Designing a small binder for a dual OB-containing domain

A protein surface that mixes exposed strand backbone, nonpolar side chains and polar loops asks several things of a binder at once. The binder must replace the hydrogen bonds that the surface makes with water, cover the greasy patches, and avoid burying charges without partners. Such a site was the problem here, on a dual OB-containing domain-containing protein from Burkholderiaceae. All structures and effects described came from computational prediction, and real binding may differ.

The target sequence was: MWTTEQQYHGNKGLPQVLDELKVPLLQANPHGCQTENWVLDATKWWQKTGTAKWSIAASYAENSPVLFVNAGSSKKGSNNEIPLAQSETLPSSLTLIRVDEINVQKFIYYEKVKLVGWFQYNGMGYGLDITDPVIESEYHTKDDGYYAIGESLLCISLSKPINKTNGDGLDYRYKLIAAVMPKPEEGA

The starting design, a 68-residue minibinder, was: DITFNVFGLEREGDSLDVDAQTRFKDDDGKEVVVPLRLTIRSDGKYTLRIEGPKEDRAAAAALLRRQQ

Predicted complex (target, then binder):
């Protein structure tokens, strides 16, 4: 549950994709041997300092031969799962990429909307669950099927470990699309 | 204070993860781009984890300590 004390300059609610934010730090929180953790100052407001242009965000897209590690596919996806052990050597759990197009597959699964993004990246095909709440809300009322989206930036993240209880009983992390940022049309 | 650009949002139970990048110039003037994850917890706490290669994480942490 999102708390009601959280807000940022001029707005209430959640951060949005492409926002530039300035957030106050309270202190480093070196839990265990990790010095990169920080506790934020919840007594102060966040500031929205701007919104990144898509073209600027695109200049920071990474270019890797594969997304993280390609070690397998689930039944409803492609190149989307990594055994937990192989994920533990990765330096990051997120990456920003640029793709020429992405197709969104919408269907109902266990009475919930399910979205899978299908795209090619550096010669490899991917089918990854979409968790972007804006896309999820937009597609809620659409018929099941496939929908083409043109050139886009994608934020790809790794899930928490998930146990395949109905499979080999081992833990996996899944590649997810945390945001789809379509290239704006000229003049937009 | 830390400034970053938001690139994704993920709901995790009672918390929200914000996927982002911060950018700064190192001592040689080279731009370093560092991924980070902000967790916004339902208990009102906010935590930030800097990710990426070890050198980049160390550089970002040093910069943040100087700003305190």
């Amino acid at each position: 549950m999102w708390t009601t004390e959280q807000q940022y300059h001029g707005n209430k609610g959640l951060p949005q994709v492409l926002d530039e934010l300035k957030v106050p730090l309270l202190q480093a929180n070196p839990h265990g041997c990790q010095t990169e953790n920080w506790v934020l100052d919840a007594t102060k407001w966040w500031q929205k300092t701007g919104t990144a242009k898509w073209s600027i965000a695109a200049s920071y897209a990474e270019n890797s031969p594969v997304l993280f590690v390609n070690a397998g596919s689930s039944k409803k996806g492609s190149n989307n799962e990594i055994p937990l052990a192989q994920s533990e050597t990765l330096p990051s759990s997120l990456t920003l990429i640029r793709v020429d197009e992405i197709n969104v597959q919408k269907f109902i699964y266990y009475e919930k909307v399910k979205l899978v993004g299908w795209f090619q990246y550096n010669g490899m095909g991917y089918g990854l669950d979409i968790t972007d709440p804006v896309i999820e809300s937009e597609y809620h009322t659409k018929d099941d099927g496939y929908y083409a989206i043109g050139e886009s930036l994608l934020c790809i993240s790794l899930s928490k470990p998930i146990n395949k209880t109905n499979g080999d009983g081992l833990d996996y992390r899944y590649k997810l699309i945390a945001a789809v940022m379509p290239k704006p049309e000229e003049g937009a | 204070d830390i400034t970053f650009n938001v690139f994704g949002l993920e709901r995790e139970g009672d918390s929200l993860d914000v996927d982002a990048q911060t950018r700064f110039k190192d001592d040689d003037g080279k731009e370093v781009v560092v991924p980070l994850r902000l967790t916004i917890r339902s208990d009102g706490k906010y935590t930030l984890r800097i990710e990426g290669p070890k050198e980049d994480r160390a550089a970002a942490a040093a910069l943040l300590r100087r700003q305190q």

The binder had four strands and a helix. Its first strand paired with the target's backbone between L18 and V23, and its fourth with the target's E36, W38 and L40. A script chose substitutions in the binder, and each variant was compared with the reference, the best design up to that point.

The first variant, R49→N/R57→Y, was predicted to bind worse. Binder R49, on strand 4, had only grazed the target's Q34, E36 and N37, whereas R57, on the helix, had formed a salt bridge with E36. Tyrosine cannot supply that charge, a plausible cost, but the variant could not be placed reliably and neither substitution was tested alone.

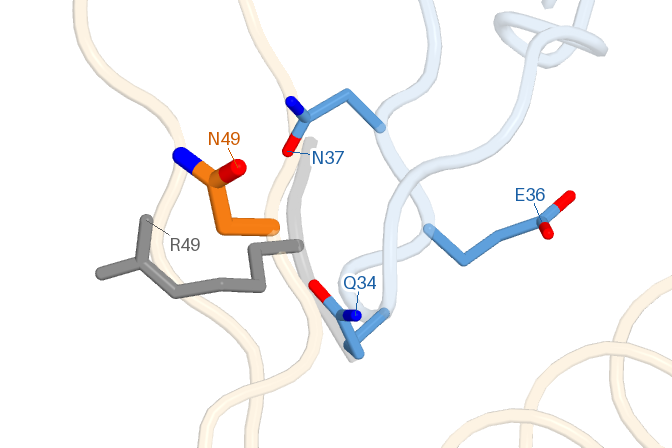
R49→N is shown near target Q34, E36 and N37, with the old side chain gray, the new one orange and target residues blue. In every panel, a dashed line is a polar contact in that particular model; the discussion ignores those that don't recur across predictions.

With I2→L/A20→D, predicted affinity decreased sharply. Binder I2, on strand 1, had paired with the backbone of target V23 and leaned on L25, while A20, on strand 2, lay just within reach of target L94. A carboxylate might be unwelcome near that leucine, but no dependable model of the complex emerged to confirm this.

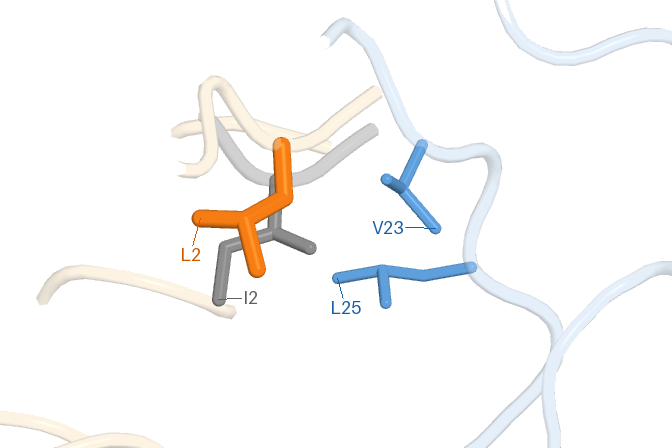
I2→L is shown with target V23 and L25.

E31→F, on strand 3, was predicted to be neutral. The glutamate had touched and hydrogen-bonded to target Y60, and the phenylalanine found no lasting partner. That hydrogen bond was apparently dispensable, as those exposed to water often are.

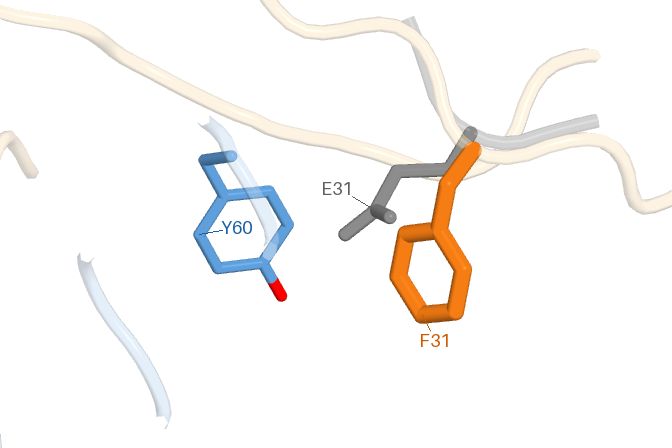
E31→F is shown with target Y60.

E51→W, in the loop after strand 4, ranked far lower. The glutamate had hydrogen-bonded to target S92 and S93, including the backbone of S93. A bulky indole cannot accept hydrogen bonds as a carboxylate does, which probably mattered against this polar loop, although the variant's position on the target was uncertain.

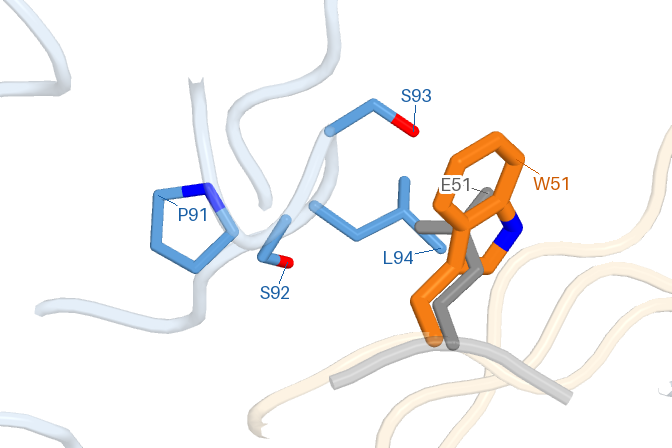
E51→W is shown with target P91, S92, S93 and L94.

V6→S/Q68→D gave a poorer predicted binder. Binder V6, on strand 1, had paired with the backbone of target L18 and D19 and nestled against Q16, V17 and L21. The C-terminal Q68 had rested on target W38. Serine offers less nonpolar surface than valine and favors strands less, but without a trustworthy pose the blame could not be assigned.

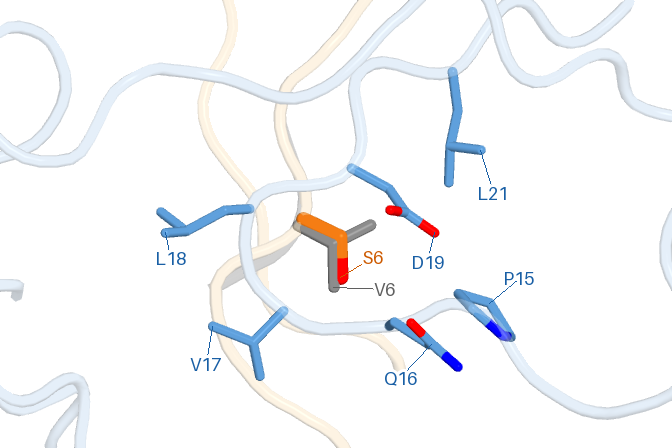
V6→S is shown with the target's P15 through D19 and L21.

N5→I, on strand 1, was predicted to bind much better. The asparagine had lain against target E20, whereas the isoleucine reached L18, A52 and Y60. A branched hydrocarbon suits both a strand and these largely nonpolar neighbors, so burying them was the likely gain. Binder Q21 also came into contact with target Y60. This variant became the reference.

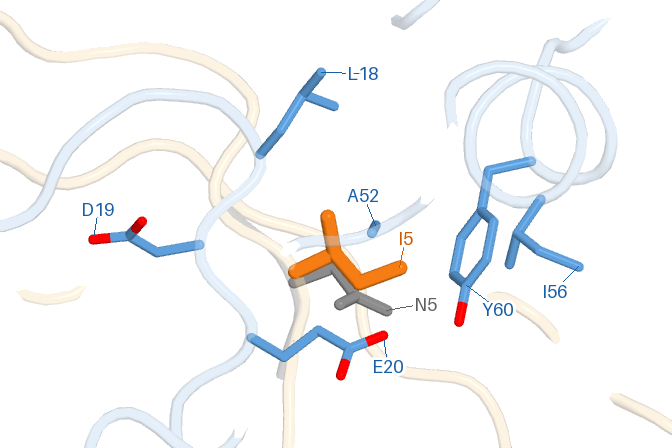
N5→I is shown with target L18, D19, E20, A52, I56 and Y60.

Y46→Q/I50→P, both on strand 4, ranked higher. The glutamine kept the tyrosine's backbone pairing with target L40 and its contacts with L40 and A42, and its amide added hydrogen bonds to target Q7 and W46. The proline met target E36, where the isoleucine had no consistent contact in the reference. Either change could have helped, and both were carried forward.

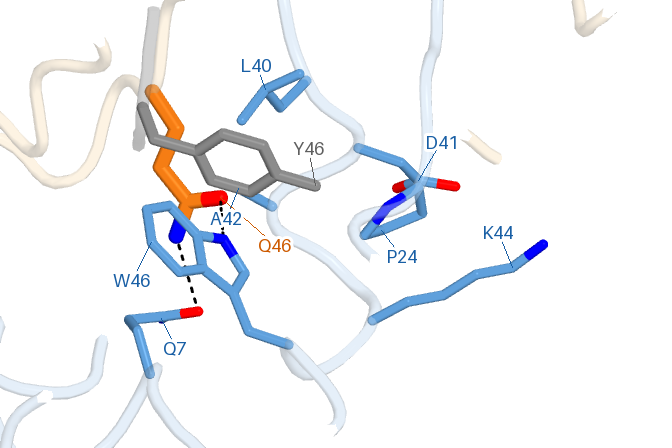
Y46→Q is shown with target Q7, L40, A42, W46 and their neighbors.

S42→P/A58→R left predicted affinity essentially unchanged. Binder positions 42, in a loop, and 58, on the helix, had no persistent contact with the target before or after, which probably explained the indifference. The reference stayed as it was.

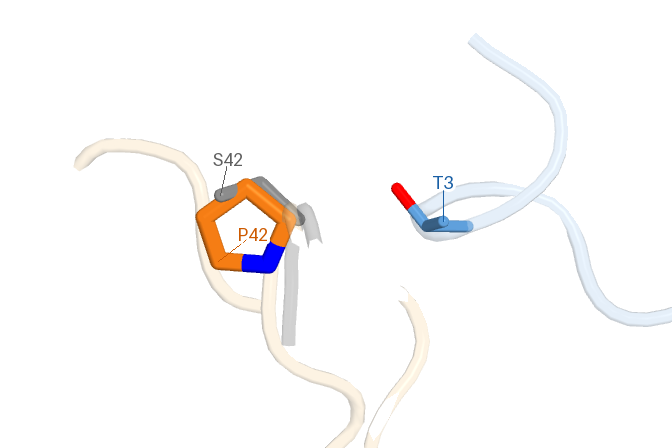
S42→P is shown with target T3.

I2→L, now alone, was predicted to be neutral. The leucine preserved the backbone pairing with target V23 but no longer leaned on L25. This tolerance pointed to A20→D as the likelier cause of the earlier large drop, although the reference had changed in between.

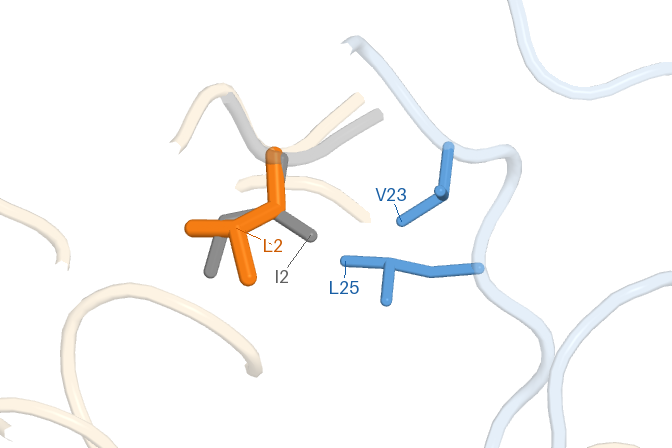
I2→L is shown with target V23 and L25.

I2→R/R23→E was predicted to be strongly deleterious. At binder position 2, arginine lost the pairing with target V23 and the contact with L25, and nearby binder F4 came away from target L21. On strand 2, binder R23 had hydrogen-bonded to target S59 and lain against Y60, while the glutamate engaged only Y60. A loosened first strand, the charge reversal, or both could have been responsible.

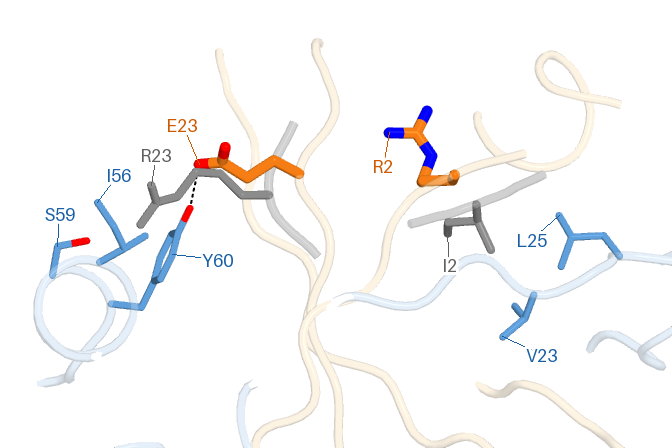
I2→R and R23→E are shown with target V23, L25, I56, S59 and Y60.

I2→L/T3→R ranked about level with the reference. The leucine again held the backbone of target V23 without touching L25, and the arginine lay along target K22 as the threonine had. Long, flexible side chains can hold like charges apart, which may be why the arginine was tolerated.

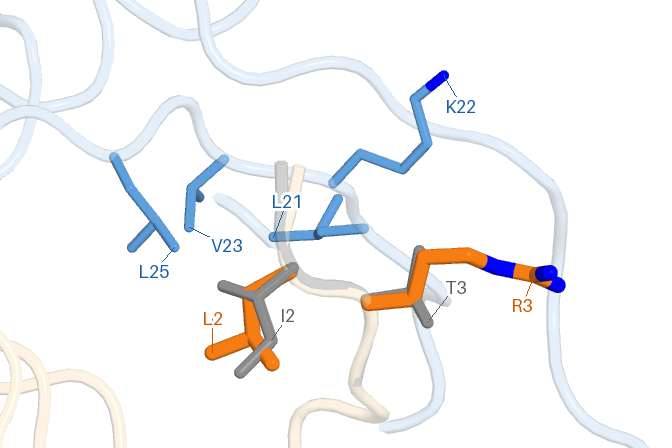
I2→L and T3→R are shown with target L21, K22, V23 and L25.

With F7→L, on strand 1, predicted affinity decreased. The phenyl ring had sat among target L18, A57, Y60, L96, C155 and M181, and the leucine reached only L96 and C155. Binder R23 also lost its hydrogen bonds to target S59. Being nonpolar was apparently not enough in a pocket this large.

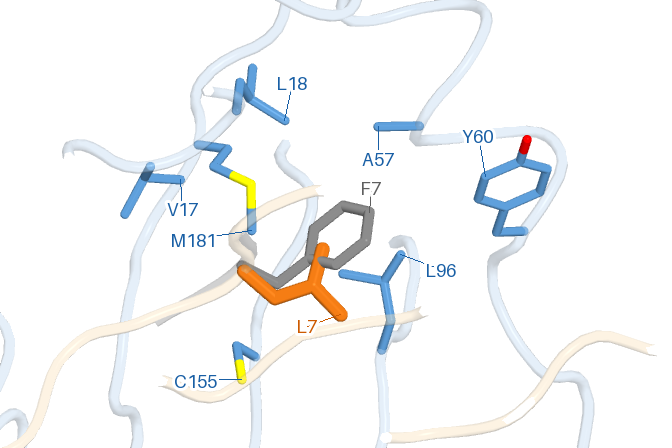
F7→L is shown with target L18, A57, Y60, L96, C155 and M181.

Q21→V, on strand 2, was predicted to bind worse. Both side chains touched target Y60, so the local contact did not explain the result. The cost may have been indirect, since binder F7 lost target M181 and binder R23 stopped hydrogen-bonding to target S59.

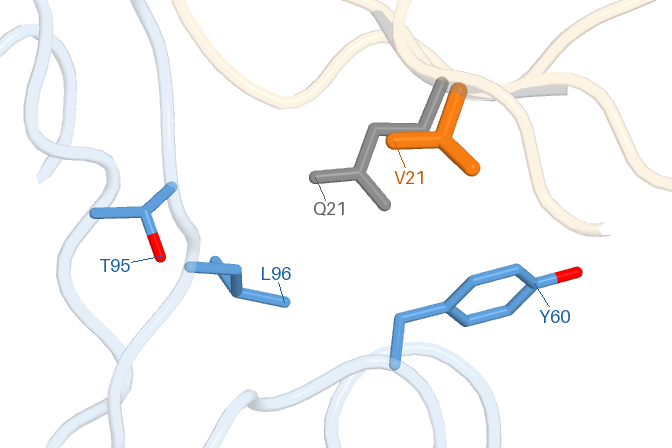
Q21→V is shown with target Y60, T95 and L96.

D19→L/Q21→R, both on strand 2, gave a better predicted binder. The aspartate had sat against target L94, and the leucine covered both L94 and C155, putting hydrocarbon where a charge had faced a nonpolar patch. The arginine kept the glutamine's contact with target Y60, and added a hydrogen bond to its backbone, a contact with L96 and a salt bridge with E62. Both changes made chemical sense, but their shares could not be separated. The pair entered the reference.

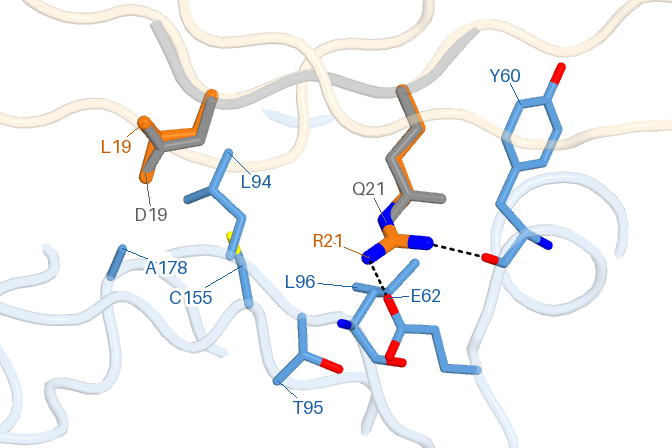
D19→L and Q21→R are shown with target Y60, E62, L94, L96 and C155.

R23→L/P53→A ranked much lower. Binder R23 had hydrogen-bonded to target S59 and rested on Y60, but the leucine turned up against target E20, and binder F7 and R21 both lost Y60, suggesting that the binder had shifted. Position 53, in a binder loop, only brushed target P91 as either residue. Losing the arginine seemed the more direct cause, though removing a proline could also have loosened the loop.

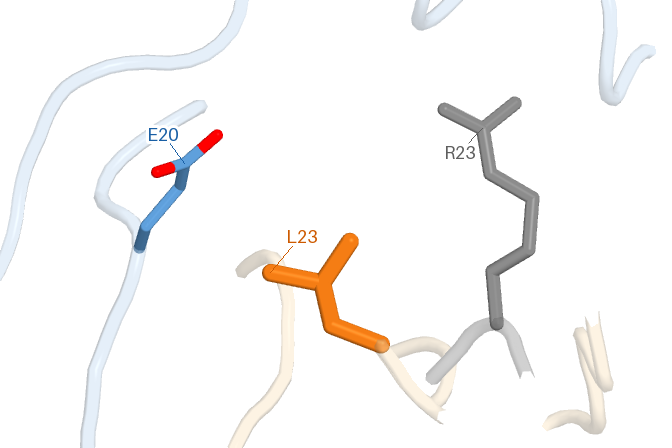
R23→L is shown with target E20, with the old binder overlaid on the new pose.

D1→Q/R11→H made no appreciable difference to predicted binding. At the binder's N-terminus, glutamine touched target K22 and V23 just as aspartate had, so the negative charge appeared unnecessary. On strand 1, binder R11 had skimmed target E5 and L14, and the histidine was similarly peripheral, near L14.

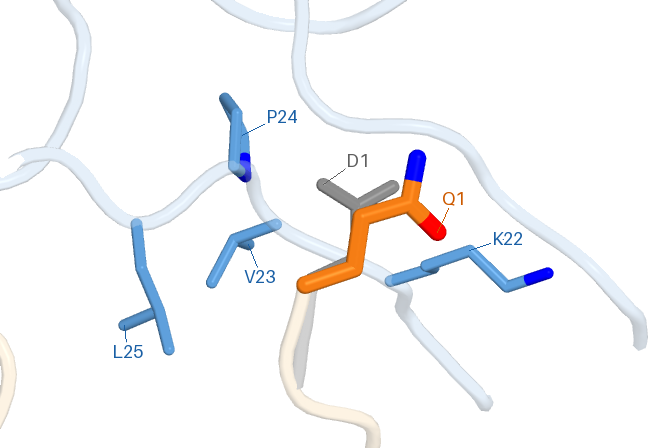
D1→Q is shown with target K22, V23, P24 and L25.

F7→N was predicted to be deleterious. Where the ring had touched target A57, Y60, L96, C155 and M181, the small polar amide met only C155. Like the leucine before it, asparagine probably left too much of the pocket empty.

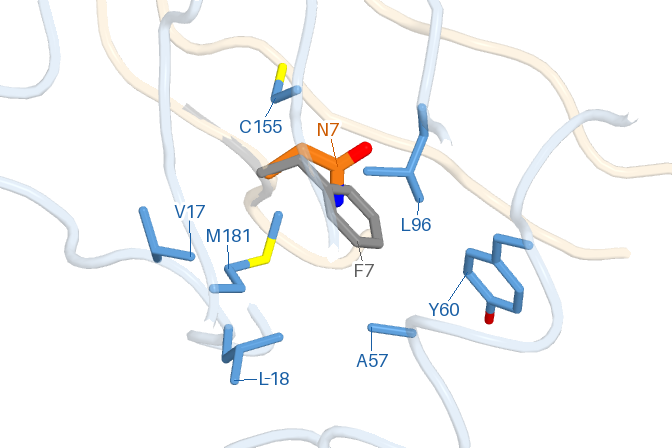
F7→N is shown with target A57, Y60, L96, C155 and M181.

I2→L/V18→I ranked about the same as the reference. This time the leucine kept both the pairing with target V23 and the contact with L25. On strand 2, the isoleucine lay against target W46 as the valine had. These conservative swaps seemed to offer the target nothing new, and were not kept.

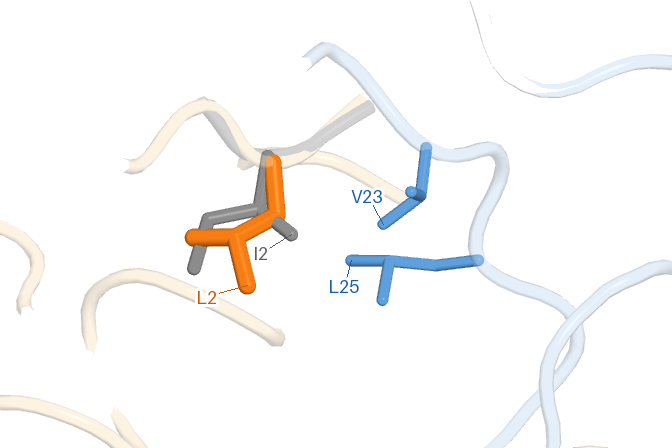
I2→L is shown with target V23 and L25.

The best design overall was the one reached with D19→L/Q21→R, carrying N5→I/D19→L/Q21→R/Y46→Q/I50→P relative to the start. It was predicted to bind far better than the starting design, and its interface was modelled with confidence.

Its sequence was: DITFIVFGLEREGDSLDVLARTRFKDDDGKEVVVPLRLTIRSDGKQTLRPEGPKEDRAAAAALLRRQQ

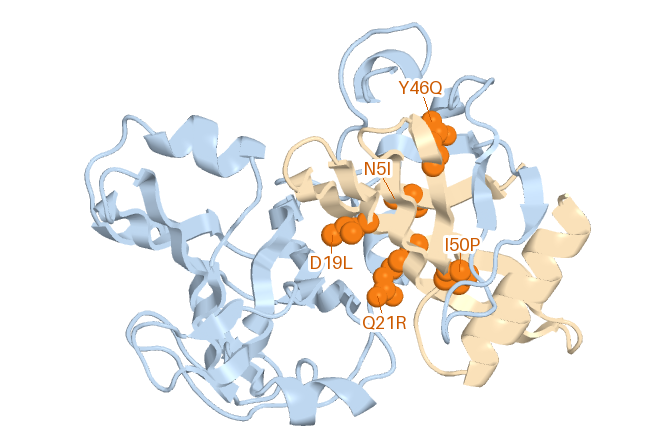
The final complex is shown with the target pale blue, the binder pale orange and the side chains that differ from the start as orange spheres.

Taken together, the predictions favored a binder that paired its first and fourth strands with the target's backbone and filled the nonpolar surface around target L18, Y60, L96 and C155. The clearest preferences were for isoleucine over asparagine at binder position 5, and for a large aromatic ring at 7, where smaller side chains fared worse. Leucine at 19 with arginine at 21, reaching target C155 and E62 respectively, was favored as a pair, as was glutamine at 46 with proline at 50.

At the polar margins, the predictions favored keeping binder E51 against target S92 and S93, and disfavored tryptophan there. Evidence from double substitutions argued more tentatively for keeping binder R23 beside target S59 and Y60, binder R57 beside target E36, and a nonpolar V6, and for avoiding aspartate at binder position 20 and arginine at 2, where isoleucine or leucine served equally. Binder positions 1, 3, 11, 31, 42 and 58 accepted the changes tried. Overall, the modelled target preferred nonpolar side chains large enough to fill its greasy center, surrounded by polar groups that could reach a specific partner.